The binder covers a mixed patch on a Rieske domain-containing protein from Microbacteriaceae. Loops supply a tryptophan and a histidine, neighboring strands add a phenylalanine and two glutamates, and a short helical stretch contributes an aspartate. Facing this surface is a 79-residue helical minibinder.

Target sequence: MPASTSEPSLVCAETELRTGHPIRKVIDGQAILIVRDDTGVIRAVDDTCTHAEISLADGFIEGRTVECWAHGARFDLATGQALTLPADRPLTTRRIEVHDGMIYVA

Starting binder: MSELERELERMYERMPRVLERHPGFLREVRELLRKAYESNAIPGFREDMSAEEIVEIMKREPMARSFEKLAKKRGVPID

Co-folded model of the target and the binder:
């Protein structure tokens, strides 16, 4: 039985997360995109584009947005909001915790 | 035909050569299209596709902008 819904999931060391270089982690059966944006803030959003079942980690990080490589749907990393068609549903965001130099998704 | 449409047509005409000249980039594009096929997001992928056949998928979906961005990430010129 997974217990991860009540405990933070370890991602990586804070120093391993380079600005604009997302990683993908499966937490509780859901793929999550984790990335440091251009303001230095670590963001976590659903990795699956809401327009199509495409991994956003394979796409493009541009400042505070992620863009799907297939059809150019763009999302705000802080809020998950869909910014351009064809996406019209937001991504779910996750809480990030940093403890002893390690990044966790709550 | 608009000027944008002409620019897109010229880009698609160059794409097979760009892919053929850059095997690492071609492998990346194939892998992305394979993943999209397996998730039912983009149809038409076959393991033995030529660069021309890959570009036909990219024209249909239309993916010229994504092609440019993927090439830029890898330092692949598409002039």
């Amino acid at each position: 039985m997974p217990a991860s819904t009540s405990e933070p999931s370890l991602v990586c060391a804070e120093t391993e997360l380079r600005t604009g270089h997302p990683i993908r982690k499966v937490i509780d059966g859901q793929a999550i995109l984790i990335v440091r944006d251009d303001t230095g803030v670590i963001r976590a959003v659903d990795d699956t584009c809401t327009h199509a079942e495409i991994s956003l980690a394979d796409g493009f990080i541009e400042g505070r947005t992620v863009e799907c490589w297939a059809h150019g749907a763009r999302f705000d990393l802080a809020t998950g909001q869909a910014l351009t068609l064809p996406a019209d549903r937001p991504l779910t965001t996750r809480r990030i915790e940093v403890h002893d130099g390690m990044i966790y998704v709550a | 035909m608009s000027e944008l449409e002409r620019e897109l047509e010229r880009m698609y005409e160059r794409m097979p050569r760009v892919l053929e000249r850059h095997p690492g980039f071609l492998r990346e594009v194939r892998e992305l299209l394979r993943k999209a096929y397996e998730s039912n997001a983009i149809p038409g992928f076959r393991e033995d596709m030529s660069a021309e056949e890959i570009v036909e998928i990219m024209k249909r979906e239309p993916m010229a902008r994504s092609f440019e961005k993927l090439a830029k990430k890898r330092g692949v010129p598409i002039d």

Every structure and binding effect here is a model prediction, not an experimental finding.

At the start, the binder's second helix lies against the target's E53, D58 and W69. Its loops reach the target's I54, W69 and H71, and its fourth helix runs past the target's F60, E62 and E67. Each variant is built on the best design so far, the incumbent, and compared with it. All swaps are in the binder.

The first variant is S39L+K69Y. The binder's S39, in the second helix, rests on the target's E53 and hydrogen-bonds to its backbone. K69, in the binder's fourth helix, lies against the target's F60 and E67 and forms salt bridges with E62 and E67. The variant badly underperforms in silico, and the model cannot place it reliably. Leucine has no hydroxyl and tyrosine no positive charge, so either swap could be responsible.

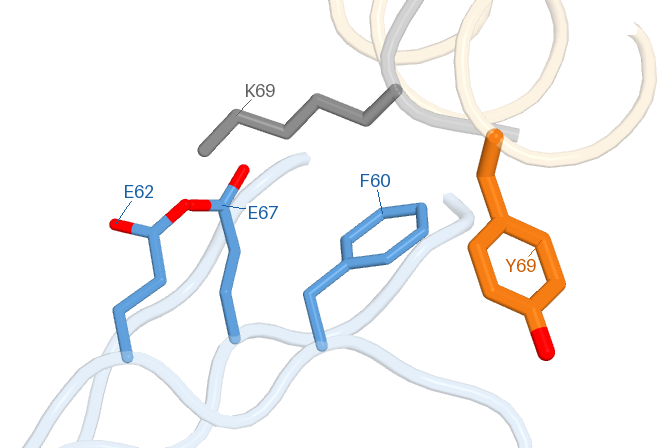
Close-up of K69Y near the target's F60, E62 and E67, with the old side chain gray, the new one orange and target residues blue. Throughout, dashed lines are the polar contacts of just the one model drawn; a bond that most other predictions lack is treated as absent in the text.

L70M changes a fourth-helix leucine that sits against the target's F60. The prediction is essentially level, so the starting design stays. Methionine keeps the contact, though the binder's K73 no longer leans on that ring. Either hydrophobic side chain seems adequate here.

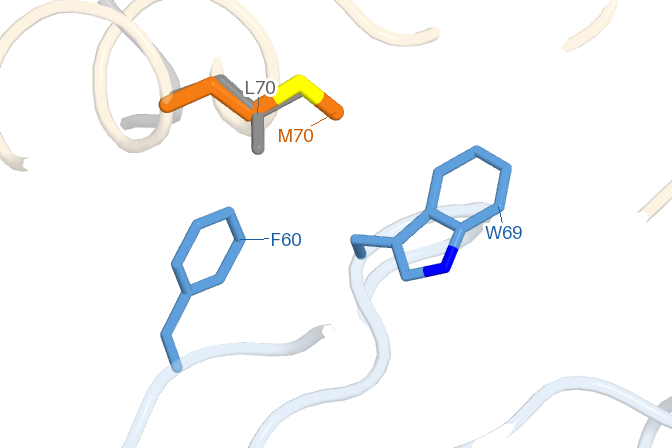
L70M beside the target's F60 and W69.

S39N alters only the serine that bonds to the backbone of the target's E53. It is far less likely to bind, by the model, and has no dependable pose. Asparagine can also donate a hydrogen bond, but it is larger, so this spot may need serine's short reach as well as its polarity.

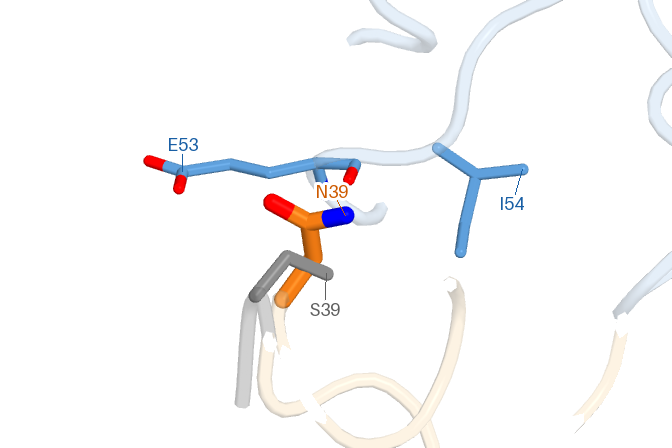
S39N with the target's E53 and I54.

K69Q replaces the lysine paired with the target's E62 and E67. This is predicted to weaken binding sharply, leaving the binder's position uncertain. Glutamine is long and polar but neutral, which suggests that the glutamates favor a positive partner.

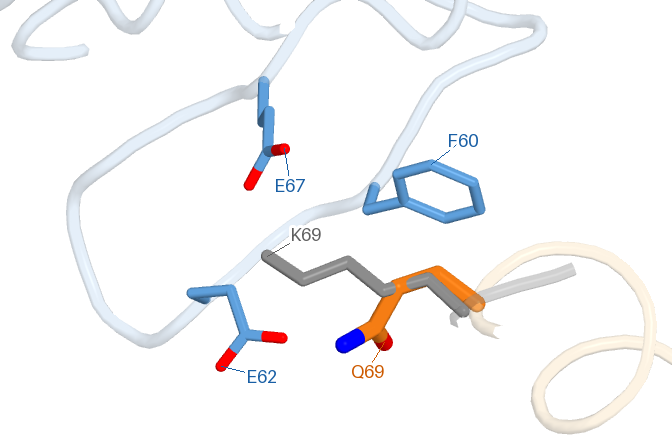
K69Q with the target's F60, E62 and E67.

K69E+L70N changes that same lysine and the adjacent leucine, both of which touch the target's F60. The pair comes out far behind in the prediction, without a trustworthy pose. A negative charge near glutamates and a polar amide against an aromatic ring are both plausible liabilities, and this variant cannot separate them.

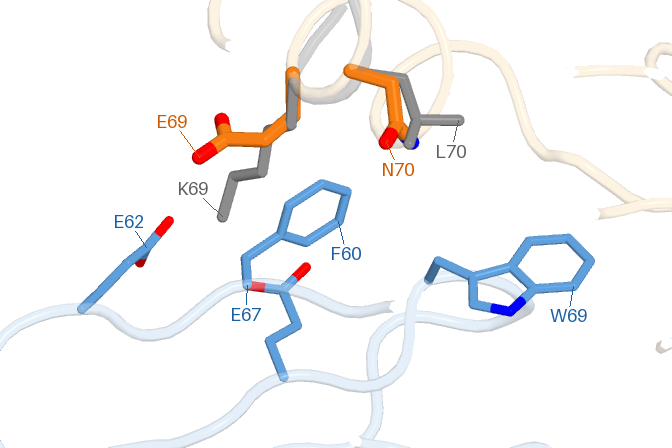
K69E+L70N overlaid on the incumbent's pose, with the target's F60, E62, E67 and W69.

M63P swaps a methionine that touches the target's W69 from the loop before the binder's fourth helix. It outperforms the starting design in silico by a wide margin and becomes the incumbent. The proline settles against the target's H71 and G72, while the binder's P62 takes up contact with W69. The binder's A41 gains a backbone hydrogen bond to the target's H71, and I42 shifts from H71 to A70. Binder K35 loses its salt bridge to target D58, and binder K69 stops packing on target E67 but keeps the charge pairing. Proline restricts the backbone, so it may hold this loop in a shape that fits the target.

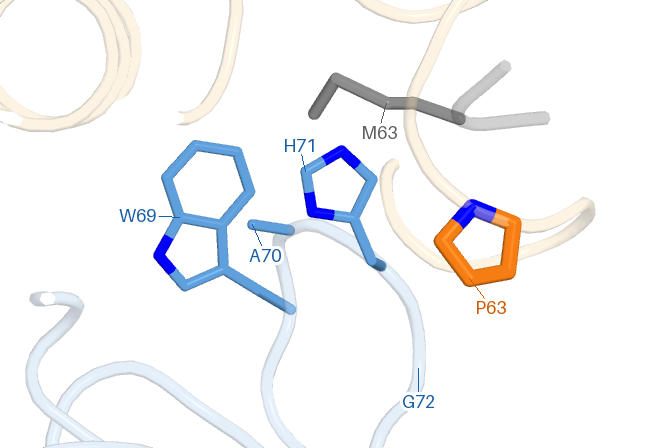
M63P with the target's W69, A70, H71 and G72.

P62I+S66W involves the loop proline now touching the target's W69 and a fourth-helix serine that contacts the target's F60 and hydrogen-bonds to the backbone of W69. The combination is computed to be highly unfavorable, and no convincing complex emerges. Isoleucine may loosen the loop, or tryptophan may be too bulky for the serine's place.

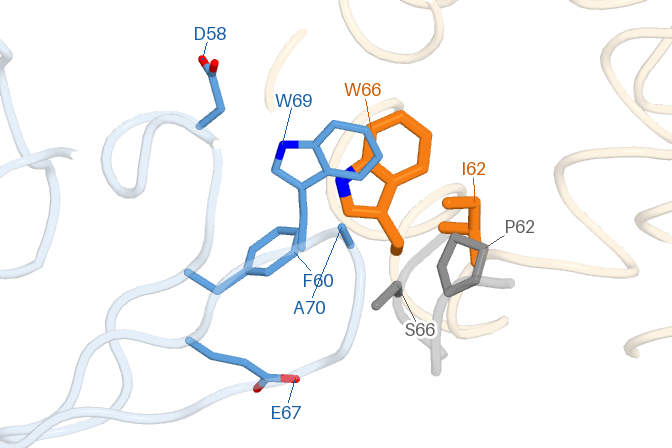
P62I+S66W with the target's D58, F60, E67, W69 and A70.

L32V shortens a second-helix leucine that lies on the target's D58 and W69. Predicted binding weakens greatly, and the model finds no reliable placement. Valine is still hydrophobic, but it reaches less far and is less comfortable in a helix, so leucine's particular shape probably matters.

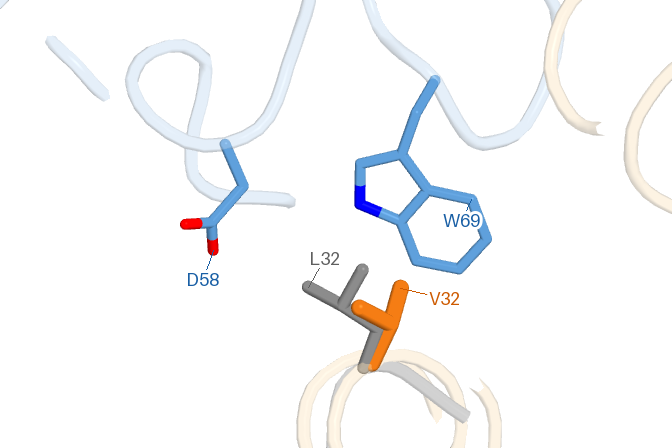
L32V with the target's D58 and W69.

L33M changes the next leucine, which also presses on the target's W69. The variant falls well behind in the prediction. Methionine only grazes the tryptophan. Although the binder's L70 now reaches that ring, its I42 loses the target's W69 and A70, and its E61 loses a hydrogen bond to the target's H71. Branched leucine may support the surrounding packing better than flexible methionine does.

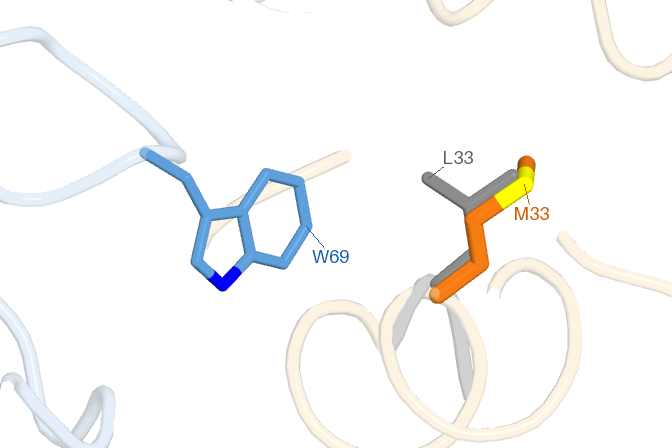
L33M beside the target's W69.

M1P+P63M alters the binder's first residue, which has no lasting target contact, and restores methionine in place of the proline against the target's H71 and G72. By the model, this variant is much less likely to bind. Position 1 stays out of contact, while M63 lies on the target's W69 and A70. The salt bridge from binder K35 to target D58 returns, and binder S66 bonds to the backbone of target A70. However, binder A41 loses its bond to target H71, and binder I42 leaves target W69 and A70. Given the earlier M63P result, losing that proline is the likelier cause, though M1P is not tested alone.

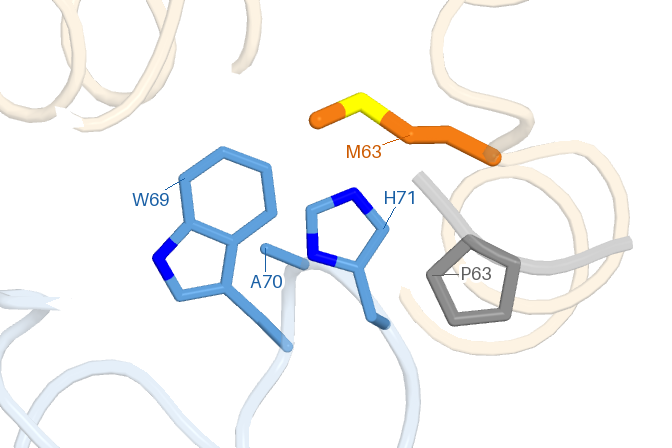
P63M with the target's W69, A70 and H71, the incumbent overlaid on the variant's pose.

L32Y+P62F puts aromatic rings at two binder positions that touch the target's W69, the leucine also meeting D58. The result is computed to be strongly unfavorable, with no settled pose. Aromatic rings can pack well against tryptophan, but these may lack the room, or the loop may miss its proline.

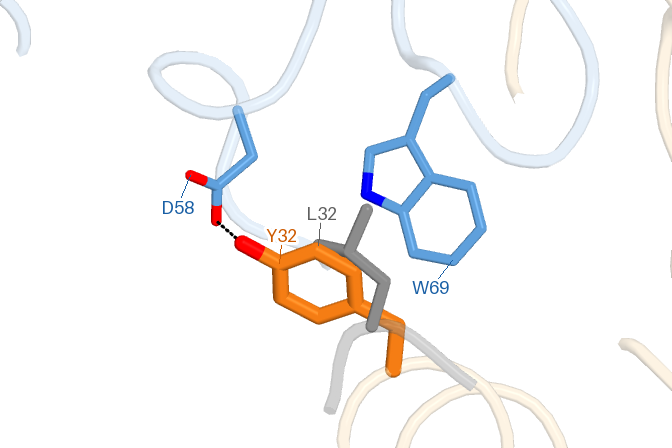
L32Y with the target's D58 and W69.

I57L+L70M combines a swap in the third helix, where isoleucine makes no persistent target contact, with another change to the leucine on the target's F60. The pair is predicted to strengthen binding and becomes the new incumbent. L57 remains off the interface, while M70 spans the target's F60 and W69. Hydrogen bonds from binder A41 to target H71 and from binder K73 to the backbone of target D58 drop out. Methionine's reach across both rings may help, but L70M made no real difference in the starting design, and I57L could act through the binder's own packing. The gain belongs to the pair.

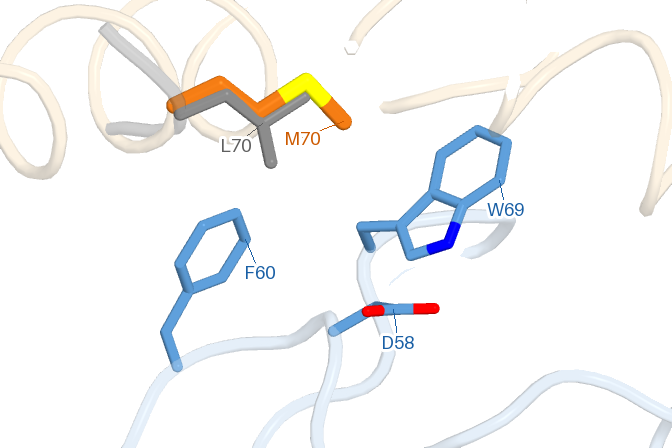
L70M with the target's D58, F60 and W69.

K69E, now alone, reverses the charge of the lysine that rests on the target's F60 and pairs with E62 and E67. It underperforms heavily in silico. The glutamate still touches F60, but the salt bridges vanish and the binder shifts. Its A41 bonds to the target's H71, and its P63 and A64 engage the target's W69. Meanwhile binder L33, S39 and I42 lose their contacts with target W69, the E53 backbone and A70, respectively. Repulsion probably contributes, but neutral glutamine also fared poorly here, so the missing positive charge is the simplest shared explanation.

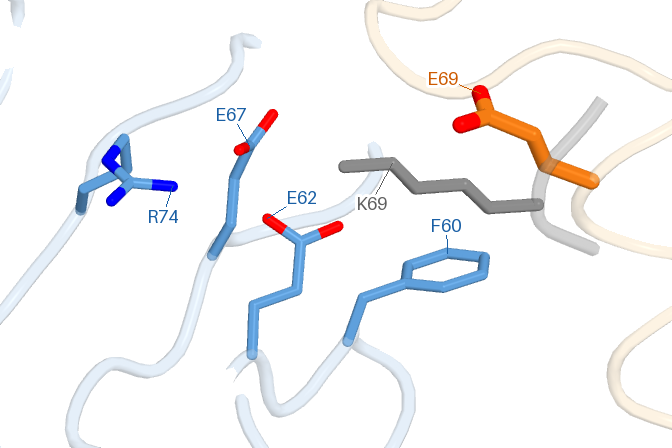
K69E with the target's F60, E62, E67 and R74.

S66N enlarges the serine that now touches the target's F60 and W69 and bonds to the W69 backbone. It comes out behind in the prediction. Asparagine keeps all those contacts, and the hydrogen bonds from binder A41 to target H71 and binder K73 to target D58 reappear. The binder's R65, however, loses a salt bridge with the target's E67. The extra bulk may disturb that neighbor, though the contacts do not clearly explain the result.

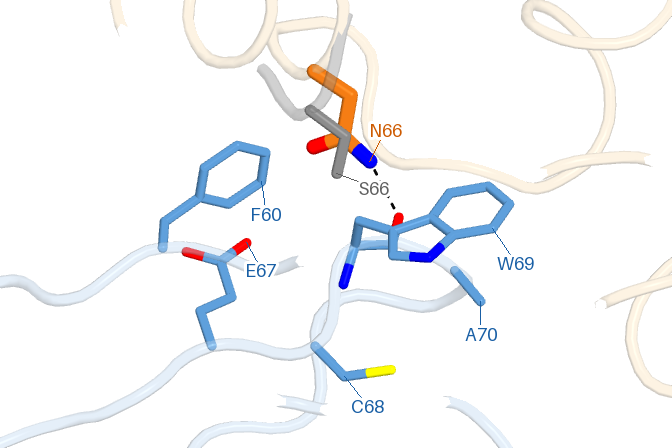
S66N with the target's F60, E67, C68, W69 and A70.

P63A+R65V replaces the proline on the target's H71 and G72 and the fourth-helix arginine paired with the target's E67. The model makes this variant far less likely to bind. Neither new residue keeps a steady contact, although binder K73 regains its bond to the backbone of target D58. Loop rigidity, packing and charge pairing may all contribute to the loss.

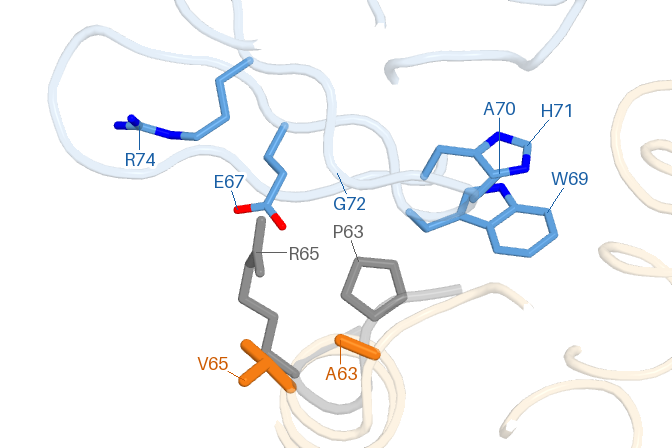
P63A+R65V with the target's E67, W69, A70, H71, G72 and R74.

R65L+K73L changes the same arginine along with a fourth-helix lysine that hydrogen-bonds to the backbone of the target's G59. Binding is predicted to weaken severely, and the pose becomes unreliable. Leucine can replace neither polar interaction, and the binder loses positive charge facing an acidic surface, but each swap's share is unknown.

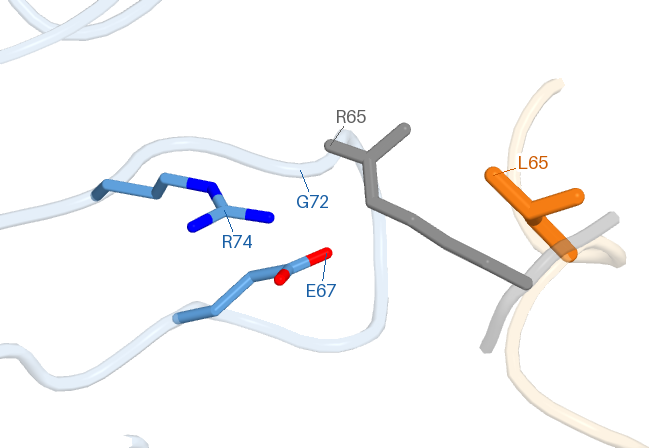
R65L overlaid on the incumbent's pose, with the target's E67, G72 and R74.

I42V+E61R alters two loop residues, the isoleucine on the target's W69 and A70 and the glutamate bonded to the target's H71. The variant trails far behind in silico. Valine only brushes the target's W69, A70 and H71, and arginine scarcely reaches A70. The bonds from binder A41 to target H71 and binder K73 to target D58 return, but binder R65 loses target E67. Thinner packing and the loss of a hydrogen-bond acceptor for the histidine are both reasonable suspects.

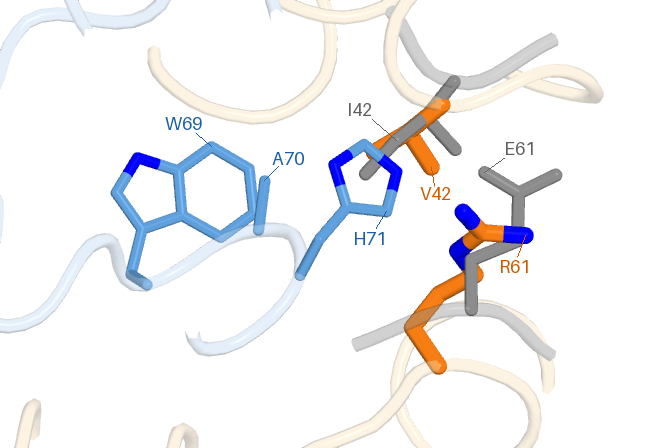
I42V+E61R with the target's W69, A70 and H71.

A36L enlarges a second-helix alanine that sits against the target's W69. The swap is computed to be very unfavorable, and the model offers no credible pose. Alanine probably lets the helix approach the tryptophan closely, where leucine would crowd it.

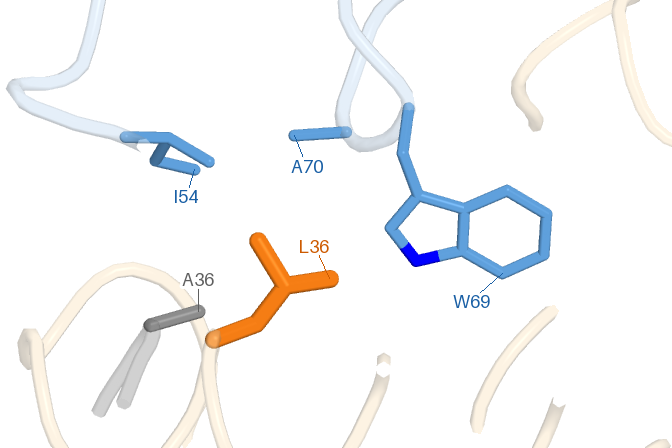
A36L with the target's I54, W69 and A70.

The best design overall carries I57L+M63P+L70M. It comes out far ahead of the start in the prediction, and its modelled interface is confident.

Final binder: MSELERELERMYERMPRVLERHPGFLREVRELLRKAYESNAIPGFREDMSAEEIVELMKREPPARSFEKMAKKRGVPID

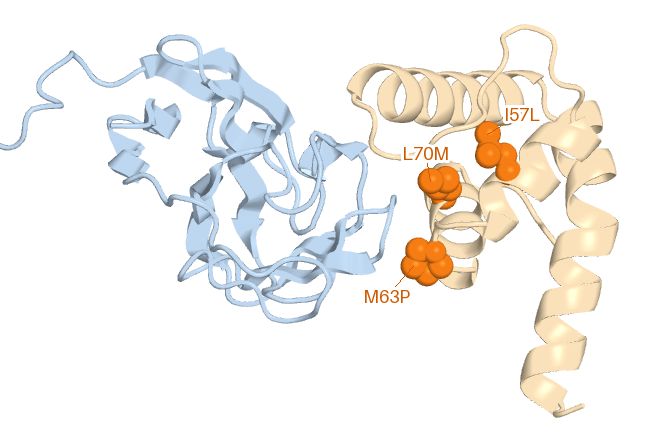
The whole final complex, with the target pale blue, the binder pale orange and the side chains that differ from the start as orange spheres.

The predictions favor a close-fitting, mostly hydrophobic cradle around the target's W69. On the binder, that means leucines at 32 and 33 and a small alanine at 36, each supported by a single-swap comparison. Binder I42 and P62 complete the cradle, though they were changed only in pairs. Position 70 suits a hydrophobic side chain against the target's F60, with methionine also reaching W69 in the final design. Against the target's H71 and G72, the model strongly prefers proline to methionine at binder position 63.

Around that center, the predictions favor small serines at binder positions 39 and 66, bonding to the backbone of the target's E53 and W69, and a positive lysine at 69, facing the target's E62 and E67. Binder E61, R65 and K73 add polar links to the target's H71, E67 and G59 and look worth keeping, on evidence from paired swaps only. The changes the model disfavors are added bulk at binder positions 36, 39 and 66, reshaping the leucines at 32 and 33 even conservatively, and a neutral or negative side chain at 69.